Swapping side chains on a minibinder for a Listeria DegV protein

The target was a DegV family protein from Listeria.

Target sequence: MSYSRKSEQQKKAFRRIDGLLAEAVENGQAQQAYIVHGNCYEKAETWKAELQVAHPHVDFKISYFGPVIATHLGAGSLALVWTIK

Starting minibinder: QNLKNKRVRLKVHAFDADGKEKKFTITLSPKELKQYFDEEATEFFIAALKKSDDDDAVFQMTMIPLNNQ

Here is the predicted structure of the unmutated complex.
Amino acid sequence: MSYSRKSEQQKKAFRRIDGLLAEAVENGQAQQAYIVHGNCYEKAETWKAELQVAHPHVDFKISYFGPVIATHLGAGSLALVWTIK
Amino acid sequence: QNLKNKRVRLKVHAFDADGKEKKFTITLSPKELKQYFDEEATEFFIAALKKSDDDDAVFQMTMIPLNNQ
Repeated sequence: MSYSRKSEQQKKAFRRIDGLLAEAVENGQAQQAYIVHGNCYEKAETWKAELQVAHPHVDFKISYFGPVIATHLGAGSLALVWTIK
Repeated sequence: QNLKNKRVRLKVHAFDADGKEKKFTITLSPKELKQYFDEEATEFFIAALKKSDDDDAVFQMTMIPLNNQ
């Protein structure tokens, strides 16, 4: 049960992030975006593939968090980063 | 060269395990960027600072924890 529920919450969070990126693209932002991971490269690769289908003109690249962030905030995490100004 | 006084502002949308959003801003010097990110992402942020006429470059960062804990 908790496994199923967590998966649904993650799906909702991913949909929210996709909407934020779509808004940024419509506003002429996010021509390039970085997917940053905390020791979960395979999940970052999967996310990149999905994002590239949904946003074909965005240049997505994959990177990883440095050791400071990975030990506290970014370990086992995915982030998507783009320029606002 | 002229970058030491410039800052990157990360406007963070972080989602917790329950899917709740938290918003906060992290301000990073070029030295701190190297501590937080790998070389390639750091260069991405630095390139924006080099192009900016302002003292700051601003980025949106969205974040999801994938741990089951």

Every structure and binding effect described here was predicted by computer, not measured.

Trial 1. With I64E + L66R, the binder ranked far worse than the starting design. Its Ile64 had rested against the target's Ala13, Phe14 and Ile17, and its Leu66 against Cys40, Lys43, Gly76 and Leu78. The charged replacements gave up that packing and a backbone hydrogen bond to target Gly76. Glu64 formed a salt bridge with target Lys43 and Arg66 reached target Leu73, but these were apparently poor compensation for the lost hydrophobic contact.

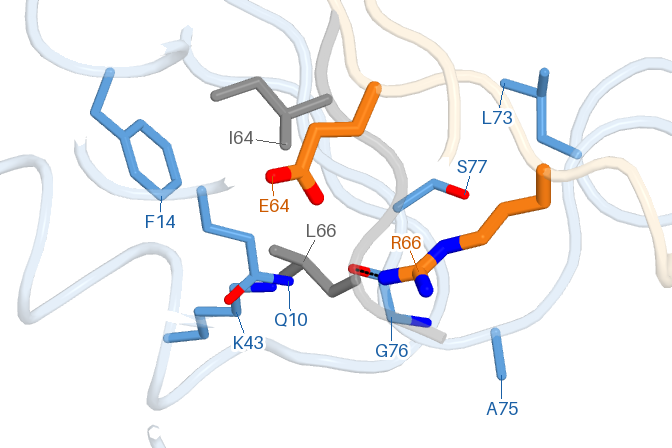
I64E + L66R near target Phe14, Lys43, Leu73 and Gly76, with old side chains in gray, new ones in orange and target residues in blue. Only one of the repeated predictions is pictured each time, with dashes for its possible hydrogen bonds; the text goes by what most predictions agree on, which may be fewer bonds.

Trial 2. F44L + Q60H made a poorer predicted binder than the start. Binder Phe44 had covered target Gln32 and Tyr34, whereas the smaller leucine reached only Tyr34. His60 kept the glutamine's contacts with target Trp82 and Ile84, although nearby binder Val58 lost its backbone hydrogen bond to target Lys85. Either the missing ring or the loosened strand could have been responsible.

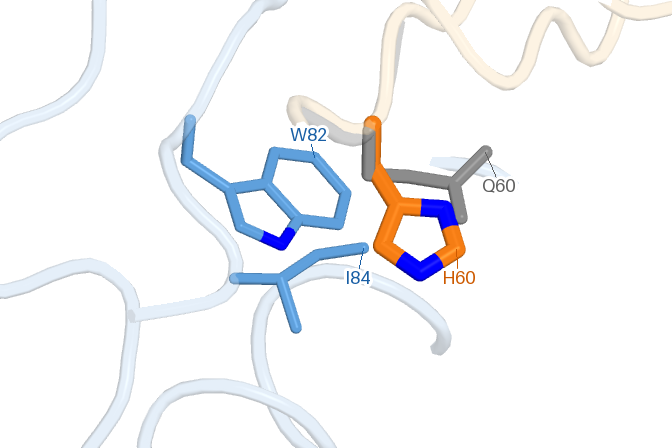
Q60H beside target Trp82 and Ile84.

Trial 3. The swaps F37Y + L66E were predicted to destabilize the complex. Binder Phe37 had touched target Val36 and Phe65, and tyrosine kept only Val36. Glu66 made hydrogen bonds to target Ala75 and Ser77 but lost the leucine's packing against Cys40, Lys43 and Leu78. As in the first trial, polar contacts seemed a poor trade for leucine, though the tyrosine may have shared the blame.

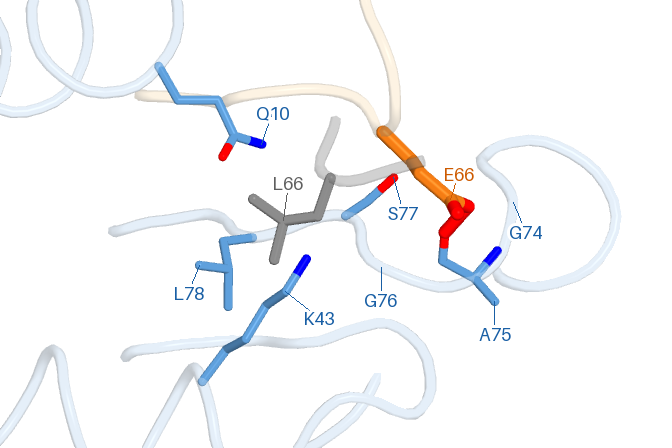
L66E with target Lys43, Ala75, Gly76, Ser77 and Leu78.

Trial 4. V58S + F59V ranked worse than the start. Both positions lay in the binder's third strand, which paired with a target strand through backbone hydrogen bonds. Phe59 had spread across target Val81, Trp82 and Thr83, which valine only grazed. Ser58 held on to target Ile84 but lost the packing and backbone bond to Lys85. Larger nonpolar side chains probably helped secure this end of the pairing.

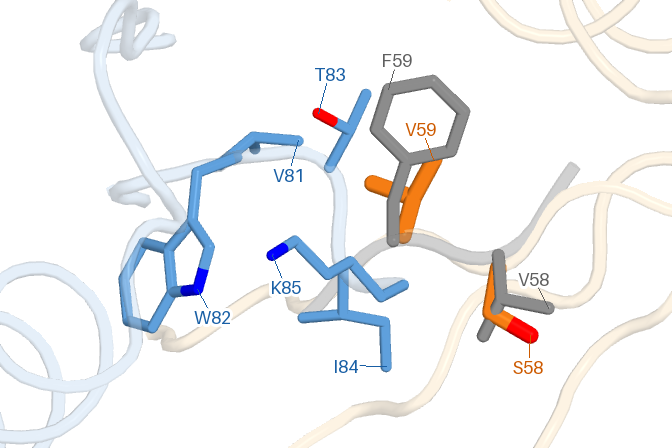
V58S + F59V along the target stretch from Val81 to Lys85.

Trial 5. Combining F44V + I64V gave a far poorer predicted binder. In the binder's second helix, Val44 retained target Tyr34 and lost Gln32. In its third strand, Val64 retained target Ala13, Phe14 and the backbone bond to Leu78, but fell short of Ile17. Both side chains remained hydrophobic, which suggested that size and reach mattered at one or both sites.

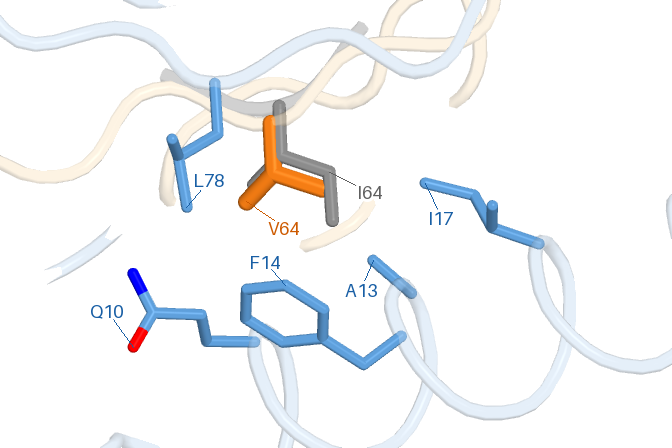
I64V facing target Ala13, Phe14, Ile17 and Leu78.

Trial 6. Y36F + P65Q ranked better than the start. In the binder's first helix, Phe36 preserved the tyrosine's packing against target Ile69 and its backbone bond to Gly66, so the hydroxyl looked dispensable. Binder Pro65 had made little contact, while glutamine formed a hydrogen bond with target Ser77. That bond was a plausible contributor, but neither swap was tested alone. Both were carried forward in the best design so far.

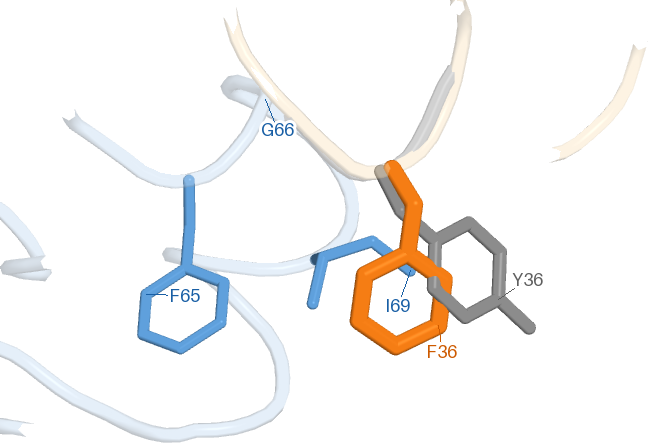
Y36F next to target Phe65, Gly66 and Ile69.

Trial 7. Adding F44Y + A57W was predicted to destabilize the complex relative to the best design so far. Binder Tyr44 kept the ring's packing and added a hydrogen bond to the backbone of target Gln32. Trp57 formed hydrogen bonds with target Thr83 and Lys85, where alanine had hardly engaged. Meanwhile, binder Gln65 lost its bond to target Ser77. That loss may have mattered, but the contacts did not clearly explain the decline.

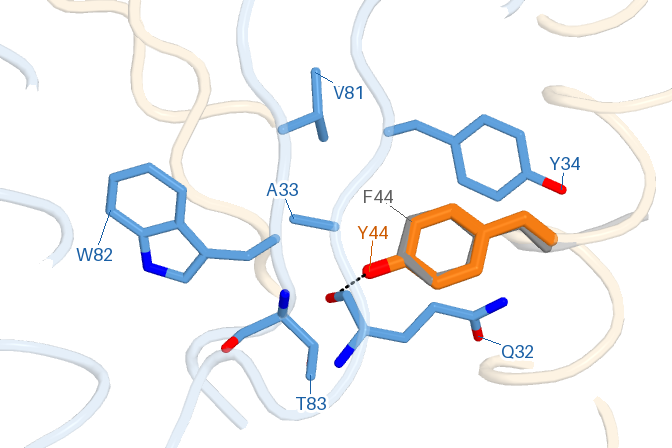
F44Y among target Gln32, Tyr34, Val81 and Thr83.

Trial 8. The design with Q35Y + Q65M ranked worse. Binder position 35 only skimmed the target near Gly66 and Ile69, whichever residue it held. The clearer change came at binder position 65, where methionine exchanged the hydrogen bond to target Ser77 for contact with Leu73. This hinted that a polar side chain was the better partner for the serine's hydroxyl.

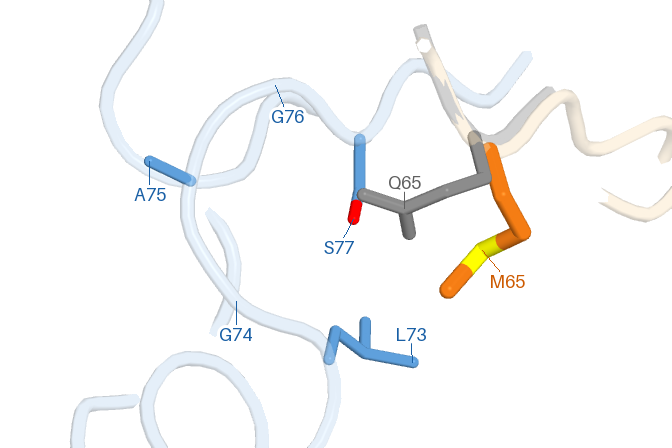
Q65M beside the target segment from Leu73 to Ser77.

Trial 9. F37L + D38Y produced a poorer predicted binder. In the loop between the binder's helices, Asp38 had formed hydrogen bonds with target Ser63 and the backbone of Tyr64. Tyrosine lost these and simply leaned on target Tyr64 and Gly66, while Leu37 kept target Val36 but no longer reached Phe65. The short aspartate probably suited this strand edge because it could accept hydrogen bonds at close range.

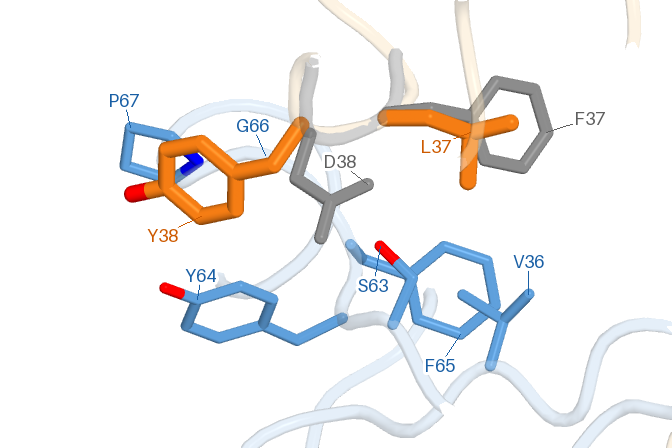
F37L + D38Y with target Val36, Ser63, Tyr64, Phe65 and Gly66.

Trial 10. F44W + I64Y left the ranking about the same. Binder Trp44 added a hydrogen bond to target Gln32 and packing against Val81. Tyr64 lay against target Gln10, Ala13 and Phe14 but lost Ile17, and binder Leu66 lost its contact with target Phe14 and its backbone bond to Gly76. Gains and losses may have cancelled out. The larger rings were tolerated together but were not kept.

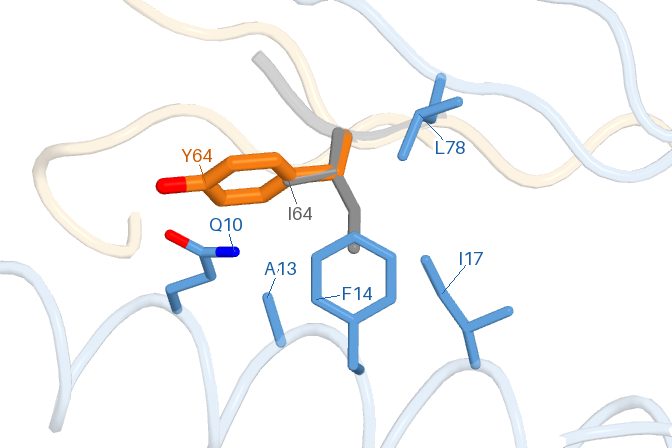
I64Y near target Gln10, Ala13, Phe14 and Ile17.

Trial 11. The pair F45M + T62P was predicted to stabilize the complex. Binder Met45 touched target Val81, as phenylalanine had. Pro62 gave up the threonine's side-chain hydrogen bond to target Leu80 and packed against that residue instead, along with Ile17 and Trp82. Proline often disrupts strands because it lacks a backbone NH, yet the backbone bond to Leu80 survived, presumably through the proline's carbonyl. Its compact ring may have suited these nonpolar neighbors. Elsewhere, binder Glu40 gained a hydrogen bond to target Tyr34 and binder Asp56 a salt bridge to target Lys85, so the benefit could not be pinned on one change. Both swaps joined the best design so far.

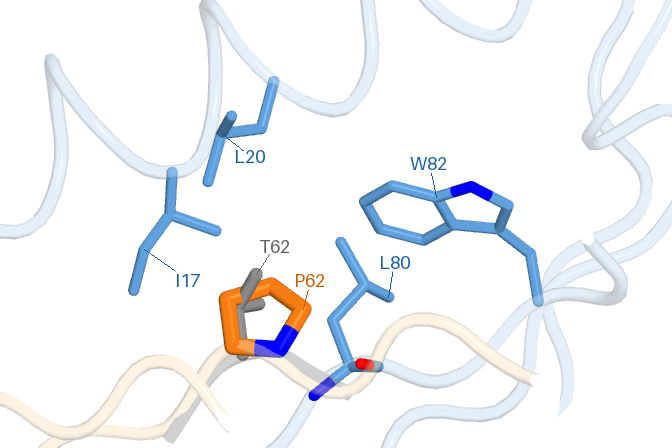
T62P among target Ile17, Leu20, Leu80 and Trp82.

Trial 12. A48V + L66I ranked far worse than the best design so far, and the binder adopted a different pose. Its Leu66 had nestled among target Phe14, Lys43, Gly76 and Leu78, whereas Ile66 ended up at target Tyr34 and Ser63. Binder Ala48 had only brushed target Thr83, but Val48 met Leu73 and Ala79. Both new side chains branch close to the backbone, and either may have fitted the original arrangement badly.

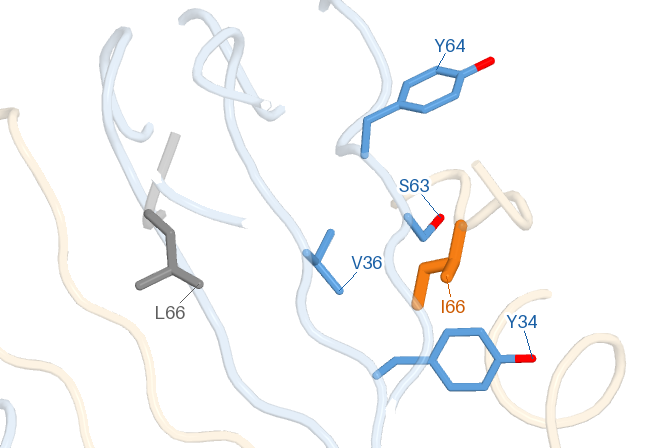
L66I near target Tyr34, Val36, Ser63 and Tyr64, with the old binder overlaid on the new pose.

Trial 13. F36H + V58D yielded a poorer predicted binder. His36 kept the backbone bond to target Gly66 and contact with Ile69, but traded Phe65 for Val68. Asp58 lost the valine's packing and backbone bond to target Lys85, and binder Asp56 lost its salt bridge to the same lysine. Placing an acid near a lysine thus created no new charge pair, perhaps because aspartate supports a strand less well than valine does.

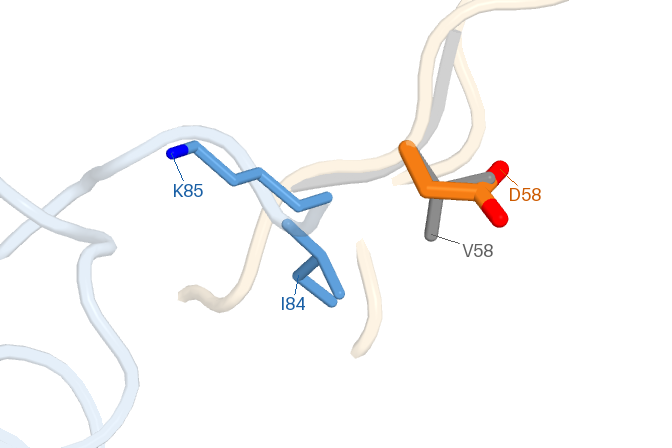
V58D alongside target Ile84 and Lys85.

Trial 14. With F36W + F59G, the design ranked worse. Binder Trp36 reproduced the phenylalanine's contacts with target Phe65, Gly66 and Ile69. Gly59, having no side chain, surrendered the packing across target Val81, Trp82 and Thr83, and binder Met45 also slipped off Val81. The missing ring at position 59 was the likelier cause, in line with trial 4, although neither trial isolated it.

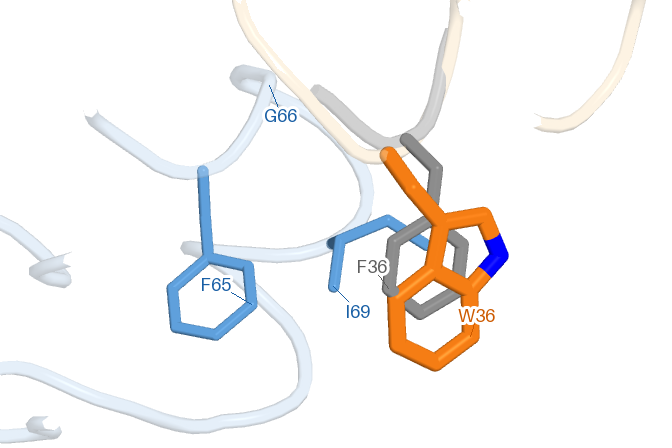
F36W beside target Phe65, Gly66 and Ile69.

Trial 15. E21D + P62W was predicted to destabilize the complex. Glu21, in the binder's second strand, had formed a salt bridge with target Arg16, which the shorter aspartate scarcely reached. Trp62 kept target Ile17 and Trp82 and gained Leu20, but lost the proline's packing against Leu80. Binder His13 and Met45 also lost touch with target Leu20 and Val81, respectively. The broken salt bridge and crowding by tryptophan were both plausible costs.

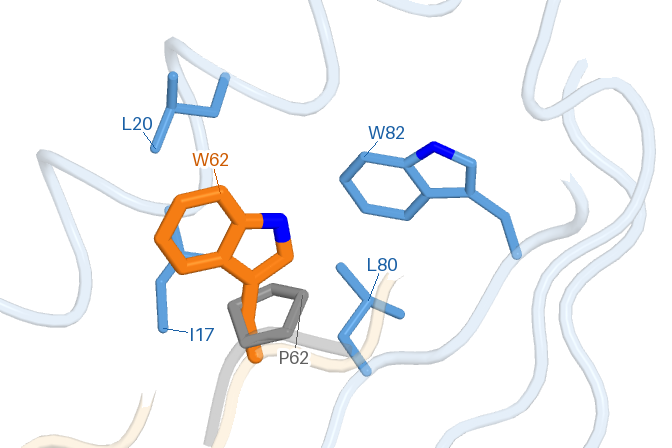
P62W with target Ile17, Leu20, Leu80 and Trp82.

Trial 16. After A17K + Q60E, the ranking was essentially unchanged. Binder position 17 sat in a loop at the fringe of the interface, where alanine grazed target Lys6 and lysine grazed Gln9. Glu60 retained the backbone bond to target Trp82 and the packing against Trp82 and Ile84. Those contacts seemed to depend more on shape than on charge. Neither swap was kept.

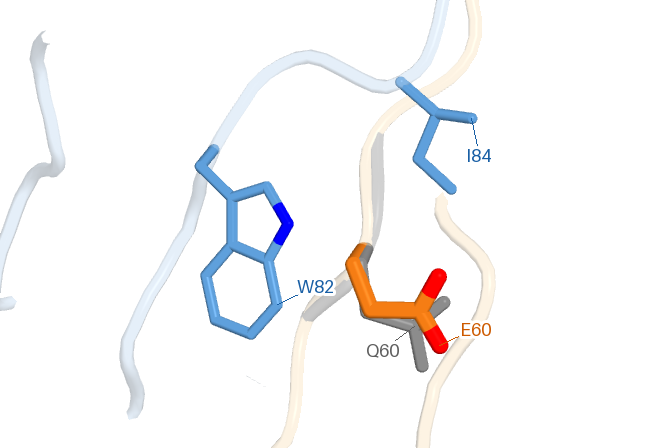
Q60E next to target Trp82 and Ile84.

The best design overall came from trial 11 and carried Y36F + F45M + T62P + P65Q. It ranked far better than the start, and its interface was predicted with confidence.

Final sequence: QNLKNKRVRLKVHAFDADGKEKKFTITLSPKELKQFFDEEATEFMIAALKKSDDDDAVFQMPMIQLNNQ

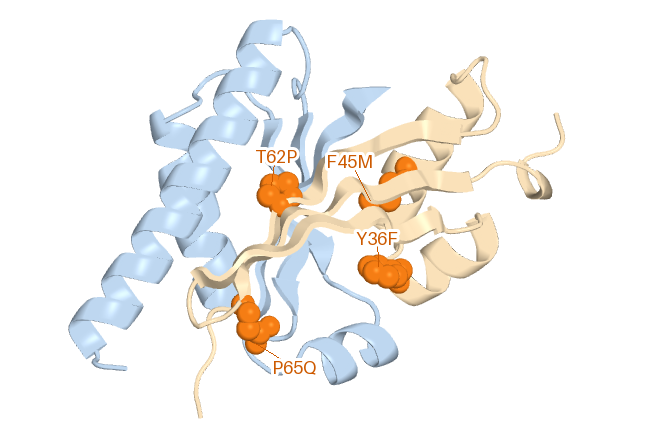
The whole final complex, with the target in pale blue, the binder in pale orange and side chains that differ from the start as orange spheres.

For this target, the predictions favored a binder whose residues 58 to 66 ran along target Gly76 to Lys85, joined by backbone hydrogen bonds and closely fitted side chains. On the binder, that meant a strand-friendly valine at 58, an aromatic ring at 59, a compact nonpolar residue at 62, a hydrophobic residue with isoleucine's reach at 64, a hydrogen-bonding glutamine at 65 and leucine at 66. Its Met61 and Met63 also packed along the target strand, and its Phe15 against the target helix, but these were never varied.

Around that strand, the favored binder had phenylalanines at 36 and 37 near target Phe65, Asp38 bonded to target Ser63 and Tyr64, Phe44 over target Gln32 and Tyr34, Met45 on target Val81, and Glu21 long enough to reach target Arg16. Because swaps always came in pairs, each single-position preference remained an inference. Within that limit, the predictions argued against charges at binder positions 58, 64 and 66, smaller side chains at 37, 44, 59 and 64, bulky rings at 38 and 62, and branching near the backbone at 48 and 66 together.